# Designing a Minibinder for a HIRAN Domain-Containing Protein

The target is a HIRAN domain-containing protein from Microbacteriaceae, and the sequence shown may be a single domain of it. The binder is an 88-residue helical miniprotein. All structures and binding outcomes described here are computed, not measured.

Target sequence: MVKVETVDYSQLRVRDLTHLPAKRLRIRGSYAYLTSNSREMYGATEYLLIREPRNRHDASAIAIYGRQRKVGYVSAAKAASMAPLLDEFTDCDGFVVKGASTSDTSIRLWVDLPSLPELRAYVKRNT

Starting binder sequence: SKIEEAADKVDDLKFEFFESLMKGTFTPKLKKKLLKEAKKTKKSLKKHLKKVKAEMAEEETEETRINKKLLKTQLKNIKELIAEIKAQ

The predicted pose of the binder on its target:
Amino acid sequence: MVKVETVDYSQLRVRDLTHLPAKRLRIRGSYAYLTSNSREMYGATEYLLIREPRNRHDASAIAIYGRQRKVGYVSAAKAASMAPLLDEFTDCDGFVVKGASTSDTSIRLWVDLPSLPELRAYVKRNT
Amino acid sequence: SKIEEAADKVDDLKFEFFESLMKGTFTPKLKKKLLKEAKKTKKSLKKHLKKVKAEMAEEETEETRINKKLLKTQLKNIKELIAEIKAQ
């Protein structure tokens, strides 16, 4: 049985990161949230990143939502470096990024995460 | 970094395993491949953890604390994965 966790986007203040140079990375842990995979059912071209600072397994956790449903997480290693930068923004609940759909129907989903230098520069310019 | 690569490999192997179960494409050949790679990854994680602990004994930094925690988490995960694969 997979986990179904949702978020109502209308209740969130979001910051758009889709204009930043980014690297395409696999969404981690999607096998826990998706049952049968149609790229069109779960796959999206935009995803929402939501920090989970109270995640009991990893205080740096960054959850990824597509179509208002949790589809996985940023990798633990990438989240460890990204989370402190995202936490500099105290006026938003989430961050919008691009993602990719492929012709393969699978739980393989991708998000475009800004590189650390680009994200660091963005934080400096906007805080 | 080599630590991040080893940590990411754990999730790649978990993904490949669980996806194959979901799709019904798990074969004895894939089982053998995944076990070989998982055991190699486990050895790599142990090696990195030993090195980080030695570095922390000389000087503890934010980076070494983060790396130690990451390596311990992923070592637990790869051990569990190996057991899951063997049980199939």

The target's site includes strand residue R26, loop residues R28, G29, I107 and R108, and helical residues Y31, A76, A77 and A80. Helix 1 of the starting binder lies against the arginines, Y31 and I107, while helix 3 meets the alanines. Each variant is built from, and compared with, the best design so far, called the incumbent. Replacements always refer to binder residues.

## E19K

The predicted effect of E19K on binding is strongly detrimental. In helix 1, E19 rests against the target's I107 and forms a salt bridge with its R108, whereas the lysine variant cannot be placed reliably. Reversing the charge probably turns attraction into repulsion. The starting design remains the incumbent.

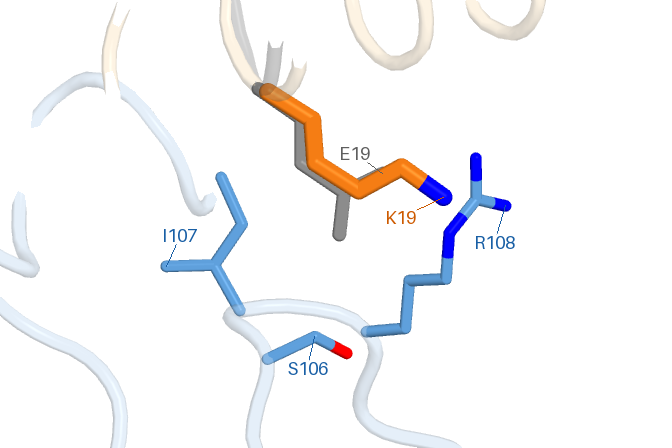
E19K, laid onto the earlier pose, is shown near the target's I107 and R108, with the old side chain gray, the new one orange and target residues blue. Here and below, any dashes link polar atoms that lie close in one sampled model; the text follows the consensus of the predictions, so the two can differ.

## F18H/K76E

As far as binding the target goes, F18H/K76E is predicted to be beneficial. Histidine in helix 1 lies against the target's Y31, as phenylalanine did, and neither residue at binder position 76, in helix 3, makes a lasting contact. The contacts do not explain the gain or assign it to either replacement. Both are carried forward.

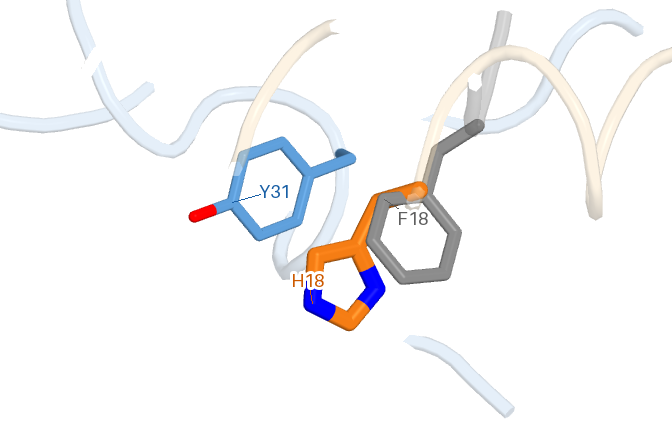
F18H is shown beside the target's Y31.

## F15Q

Relative to the incumbent, F15Q seems in the model to leave complex formation unaffected. F15, in helix 1, lies against the target's R26, Y31, I107 and R108. Glutamine keeps R26 and Y31 and hydrogen bonds to S30 and the G29 backbone, while the binder's E19 gains a salt bridge with R26. These polar contacts may offset the lost packing. F15 stays.

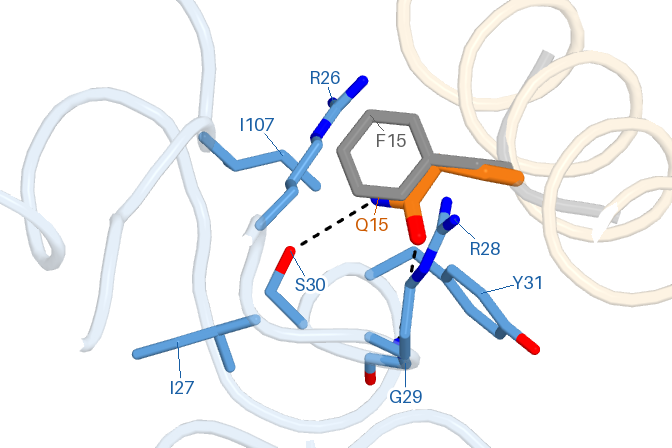
F15Q is shown with target residues including R26, G29, S30 and Y31.

## F15Y

The computed effect of F15Y on binding is strongly detrimental. The variant has no dependable binding mode, although tyrosine adds only a hydroxyl group. The space among the target's R26, Y31, I107 and R108 may not admit anything longer than phenylalanine. The replacement is discarded.

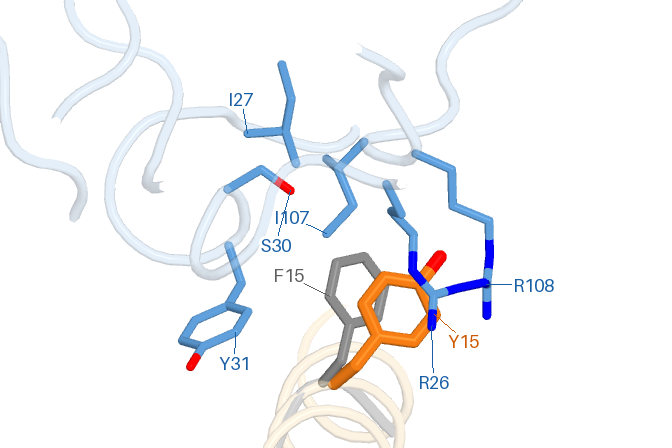
F15Y, laid onto the earlier pose, is shown among the target's R26, Y31, I107 and R108.

## M22Q

For predicted binding, M22Q is beneficial. Methionine, in helix 1, touches the target's Y31, T35, S36 and I107. Glutamine retains Y31 and hydrogen bonds to the backbones of Y31, L34 and S36 and to the S36 side chain. An amide both donates and accepts hydrogen bonds, which probably suits this exposed backbone. Elsewhere, the binder's K23 meets the target's S36, and its K69 hydrogen bonds to the target's S60. This variant becomes the incumbent.

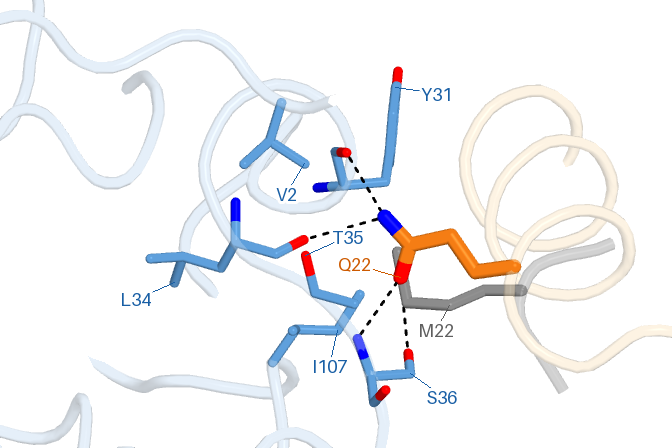
M22Q is shown with the target's Y31, L34, T35 and S36.

## K14Q

Compared with the incumbent, K14Q is predicted to strongly disfavor complex formation. K14, in helix 1, only grazes the target's Y31, yet the glutamine variant finds no convincing position on the target. So light a contact does not explain the loss. K14 stays.

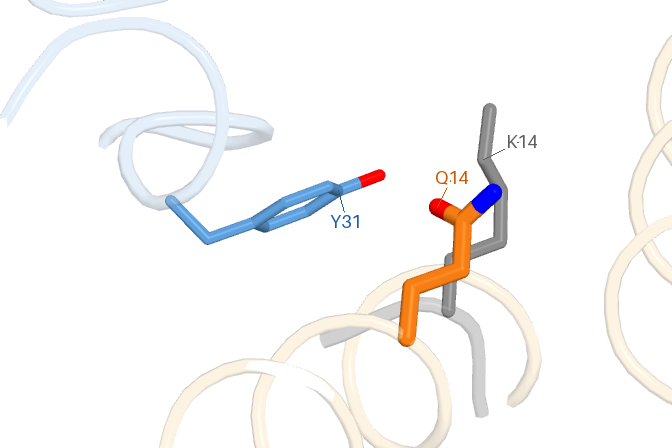
K14Q is shown near the target's Y31.

## K14Y

The modelled effect of K14Y on binding is strongly detrimental. A ring could in principle stack on the target's Y31, but again no reliable complex emerges. Both replacements remove a positive charge, so lysine may matter in a way its contacts do not reveal. It is retained.

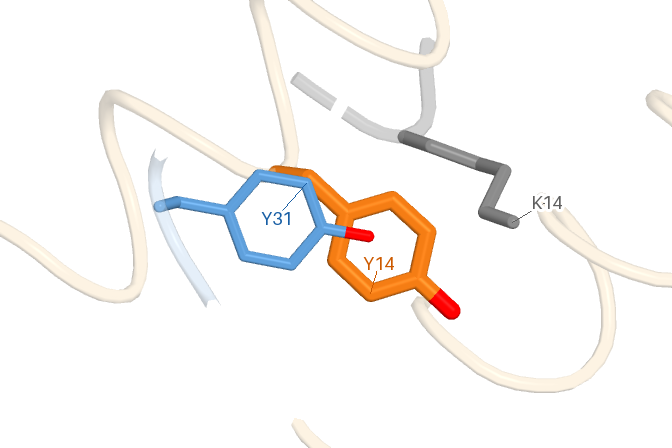
K14Y is shown near the target's Y31.

## K69A/L70I

Where predicted binding is concerned, K69A/L70I is highly detrimental. In helix 3, alanine loses K69's hydrogen bond to the target's S60, and isoleucine reaches only A77, where leucine covered the target's A76, A77 and A80.

The binder also shifts. Its E4 leaves A77 for the target's K23 and its D8 meets R26, while D12 loses its salt bridge with R28 and F15 loses R108. Either replacement could be responsible, and neither is kept.

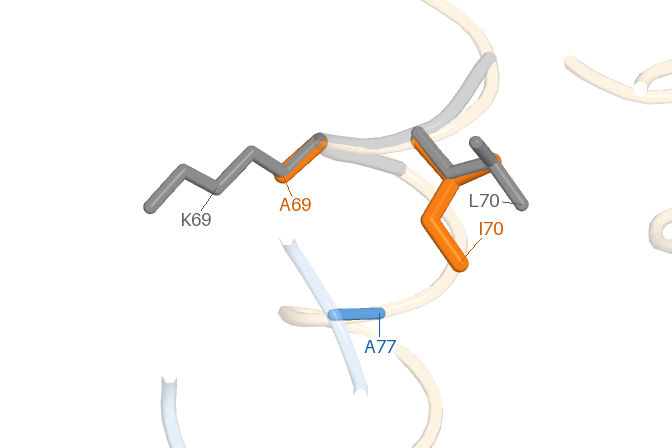
K69A/L70I is shown with the target's A77, with the old binder laid onto the new pose.

## F15D

Relative to the incumbent, F15D seems in the model to strongly favor complex formation. Aspartate gives up the ring's contacts with the target's Y31, I107 and R108 for a salt bridge with R28 and a hydrogen bond to the G29 backbone. The binder's E19 also pairs with R26. The gain comes even though the binder's K69 loses S60 and its K23 approaches the like-charged R108.

Glutamine also reached G29, without a net benefit, so the short, negatively charged side chain probably makes the difference. F15D joins the incumbent.

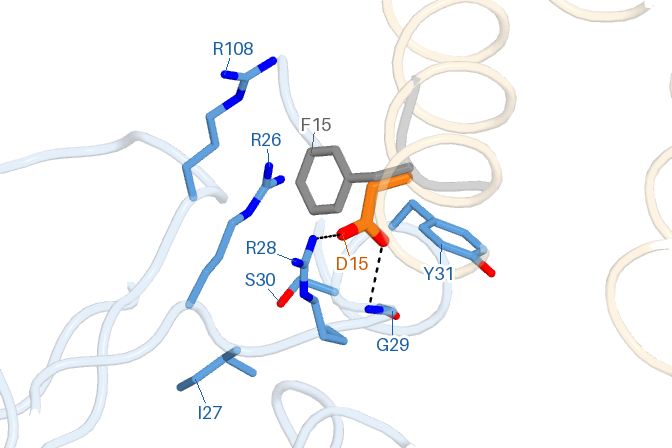
F15D is shown with target residues including R26, R28, G29 and Y31.

## H18F

The predicted effect of H18F on binding is neutral. Either ring lies against the target's Y31. This reversal hints that K76E supplied the earlier gain, although the surrounding interface has since changed. H18 stays.

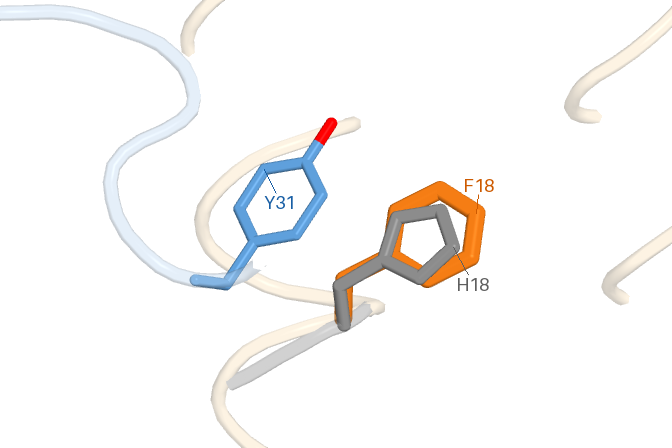
H18F is shown beside the target's Y31.

## D15W

As far as modelled binding goes, D15W is highly detrimental. Tryptophan removes the carboxylate that engages the target's R28 and G29, and the complex cannot be modelled with confidence. Like tyrosine, it may be too large for this space. D15 is retained.

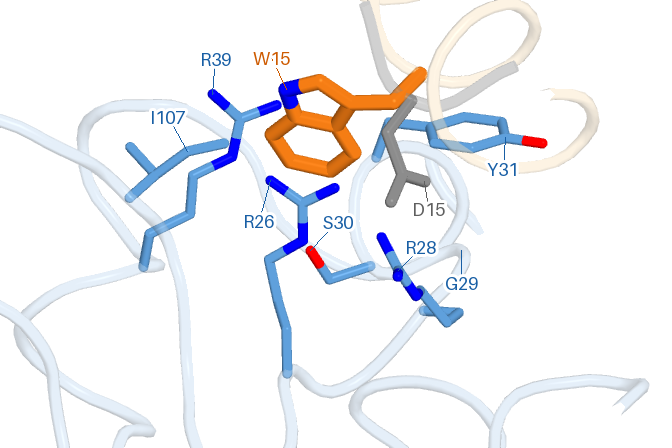
D15W is shown with target residues including R26, R28, G29 and Y31.

## D12N

Against the incumbent, D12N is predicted to leave complex formation unaffected. In helix 1, a salt bridge with the target's R28 becomes a hydrogen bond. The charge may be dispensable because the binder's D15 also pairs with that arginine. The incumbent keeps D12.

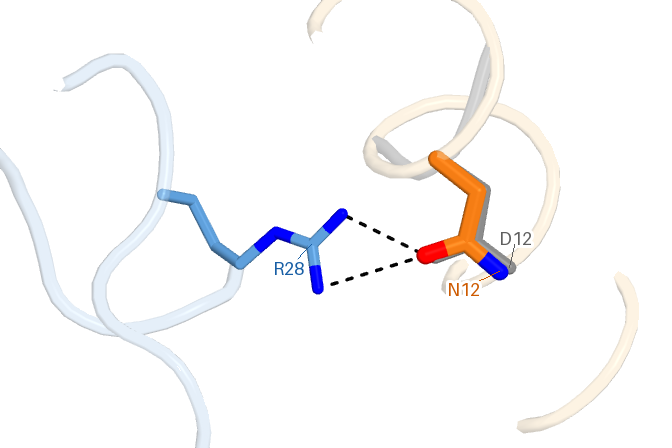
D12N is shown beside the target's R28.

## T73N

The computed effect of T73N on binding is neutral. Both small polar residues rest against the target's D58 from helix 3, so little appears to change. T73 stays.

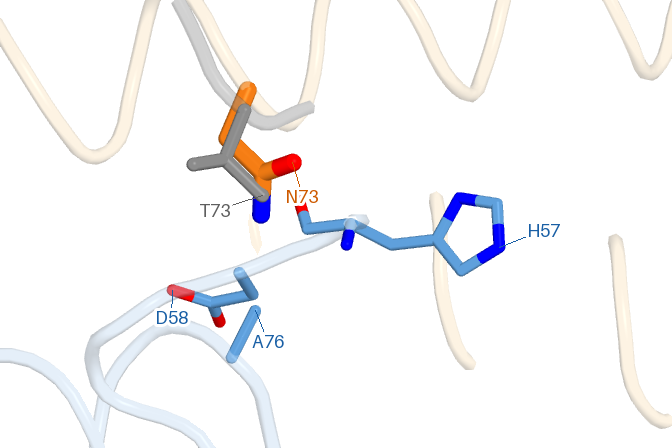
T73N is shown with the target's H57, D58 and A76.

## Q74V

In terms of predicted binding, Q74V is neutral. Glutamine in helix 3 lies against the target's A76, which the shorter valine only brushes. Elsewhere, the binder's E19 trades the target's R108 for R39, and Q22 loses its hydrogen bonds to S36, with no apparent net cost. The replacement is not adopted.

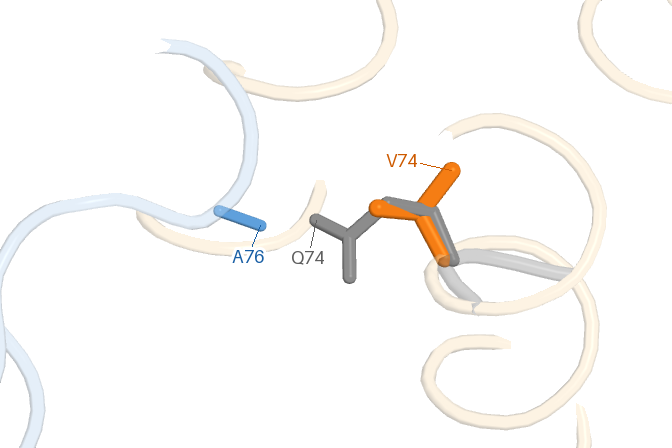
Q74V is shown beside the target's A76.

## A7Y

Relative to the incumbent, A7Y seems in the model to strongly disfavor complex formation. Tyrosine in helix 1 presses on the target's A77, which alanine scarcely reaches. However, the binder's E4 loses A77, D11 loses a hydrogen bond to the target's A76 backbone, and Q22 no longer packs against S36. The ring may wedge the helix away from its other partners. A7 stays.

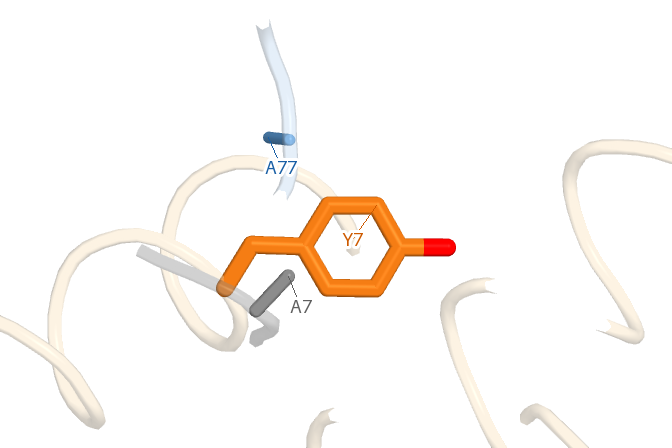
A7Y is shown beside the target's A77.

## D15N/L70F

The predicted effect of D15N/L70F on binding is strongly detrimental, and no trustworthy pose emerges. Asparagine removes the charge facing the target's R28, while phenylalanine adds bulk where leucine met the target's A76, A77 and A80. Their effects cannot be separated, and both are discarded.

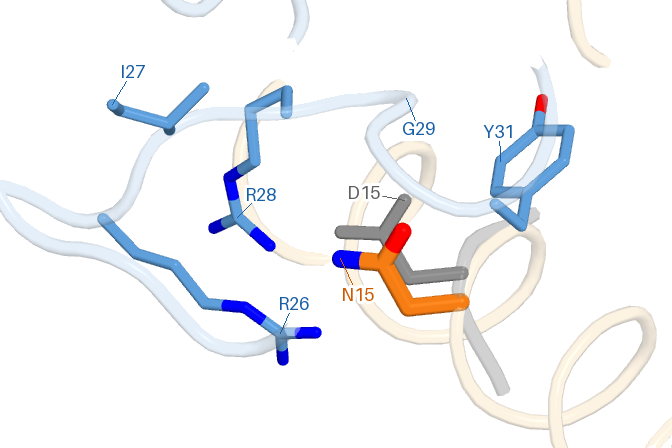
D15N, laid onto the earlier pose, is shown with target residues including R26, R28 and G29.

## The resulting design

The best design carries F15D/F18H/M22Q/K76E. It is predicted to bind far better than the starting design, and its interface is modelled with confidence.

Final binder sequence: SKIEEAADKVDDLKDEFHESLQKGTFTPKLKKKLLKEAKKTKKSLKKHLKKVKAEMAEEETEETRINKKLLKTQLENIKELIAEIKAQ

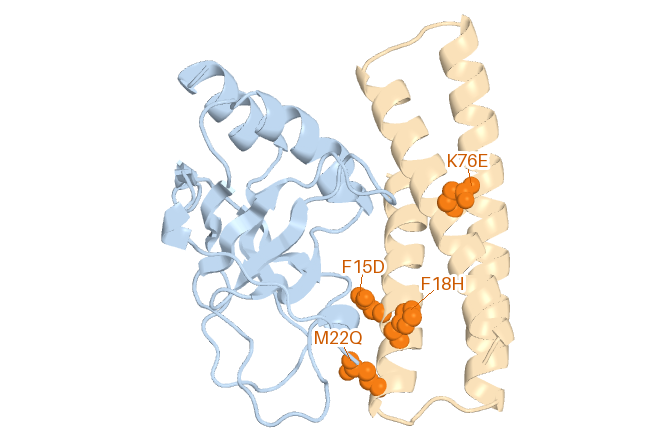
The final complex shows the target in pale blue and the binder in pale orange, with side chains that differ from the start as orange spheres.

## What the target wants

The predictions favor an acidic face on binder helix 1 opposite the target's arginines: aspartate at position 15 for R28 and the G29 backbone, and glutamate at 19 for R26 and R108. Glutamine at 22 suits the target's backbone from Y31 to S36. Binder position 18 accepts histidine or phenylalanine against Y31, and positions 12, 73 and 74 tolerate the modest changes tried.

In helix 3, the binder's I66 and L70 cover the target's alanine patch. L70 and the binder's E76 are worth keeping, although neither is tested alone. The predictions argue against a positive charge at binder position 19, tyrosine or tryptophan at 15, a bulky ring at 7, and replacing K14.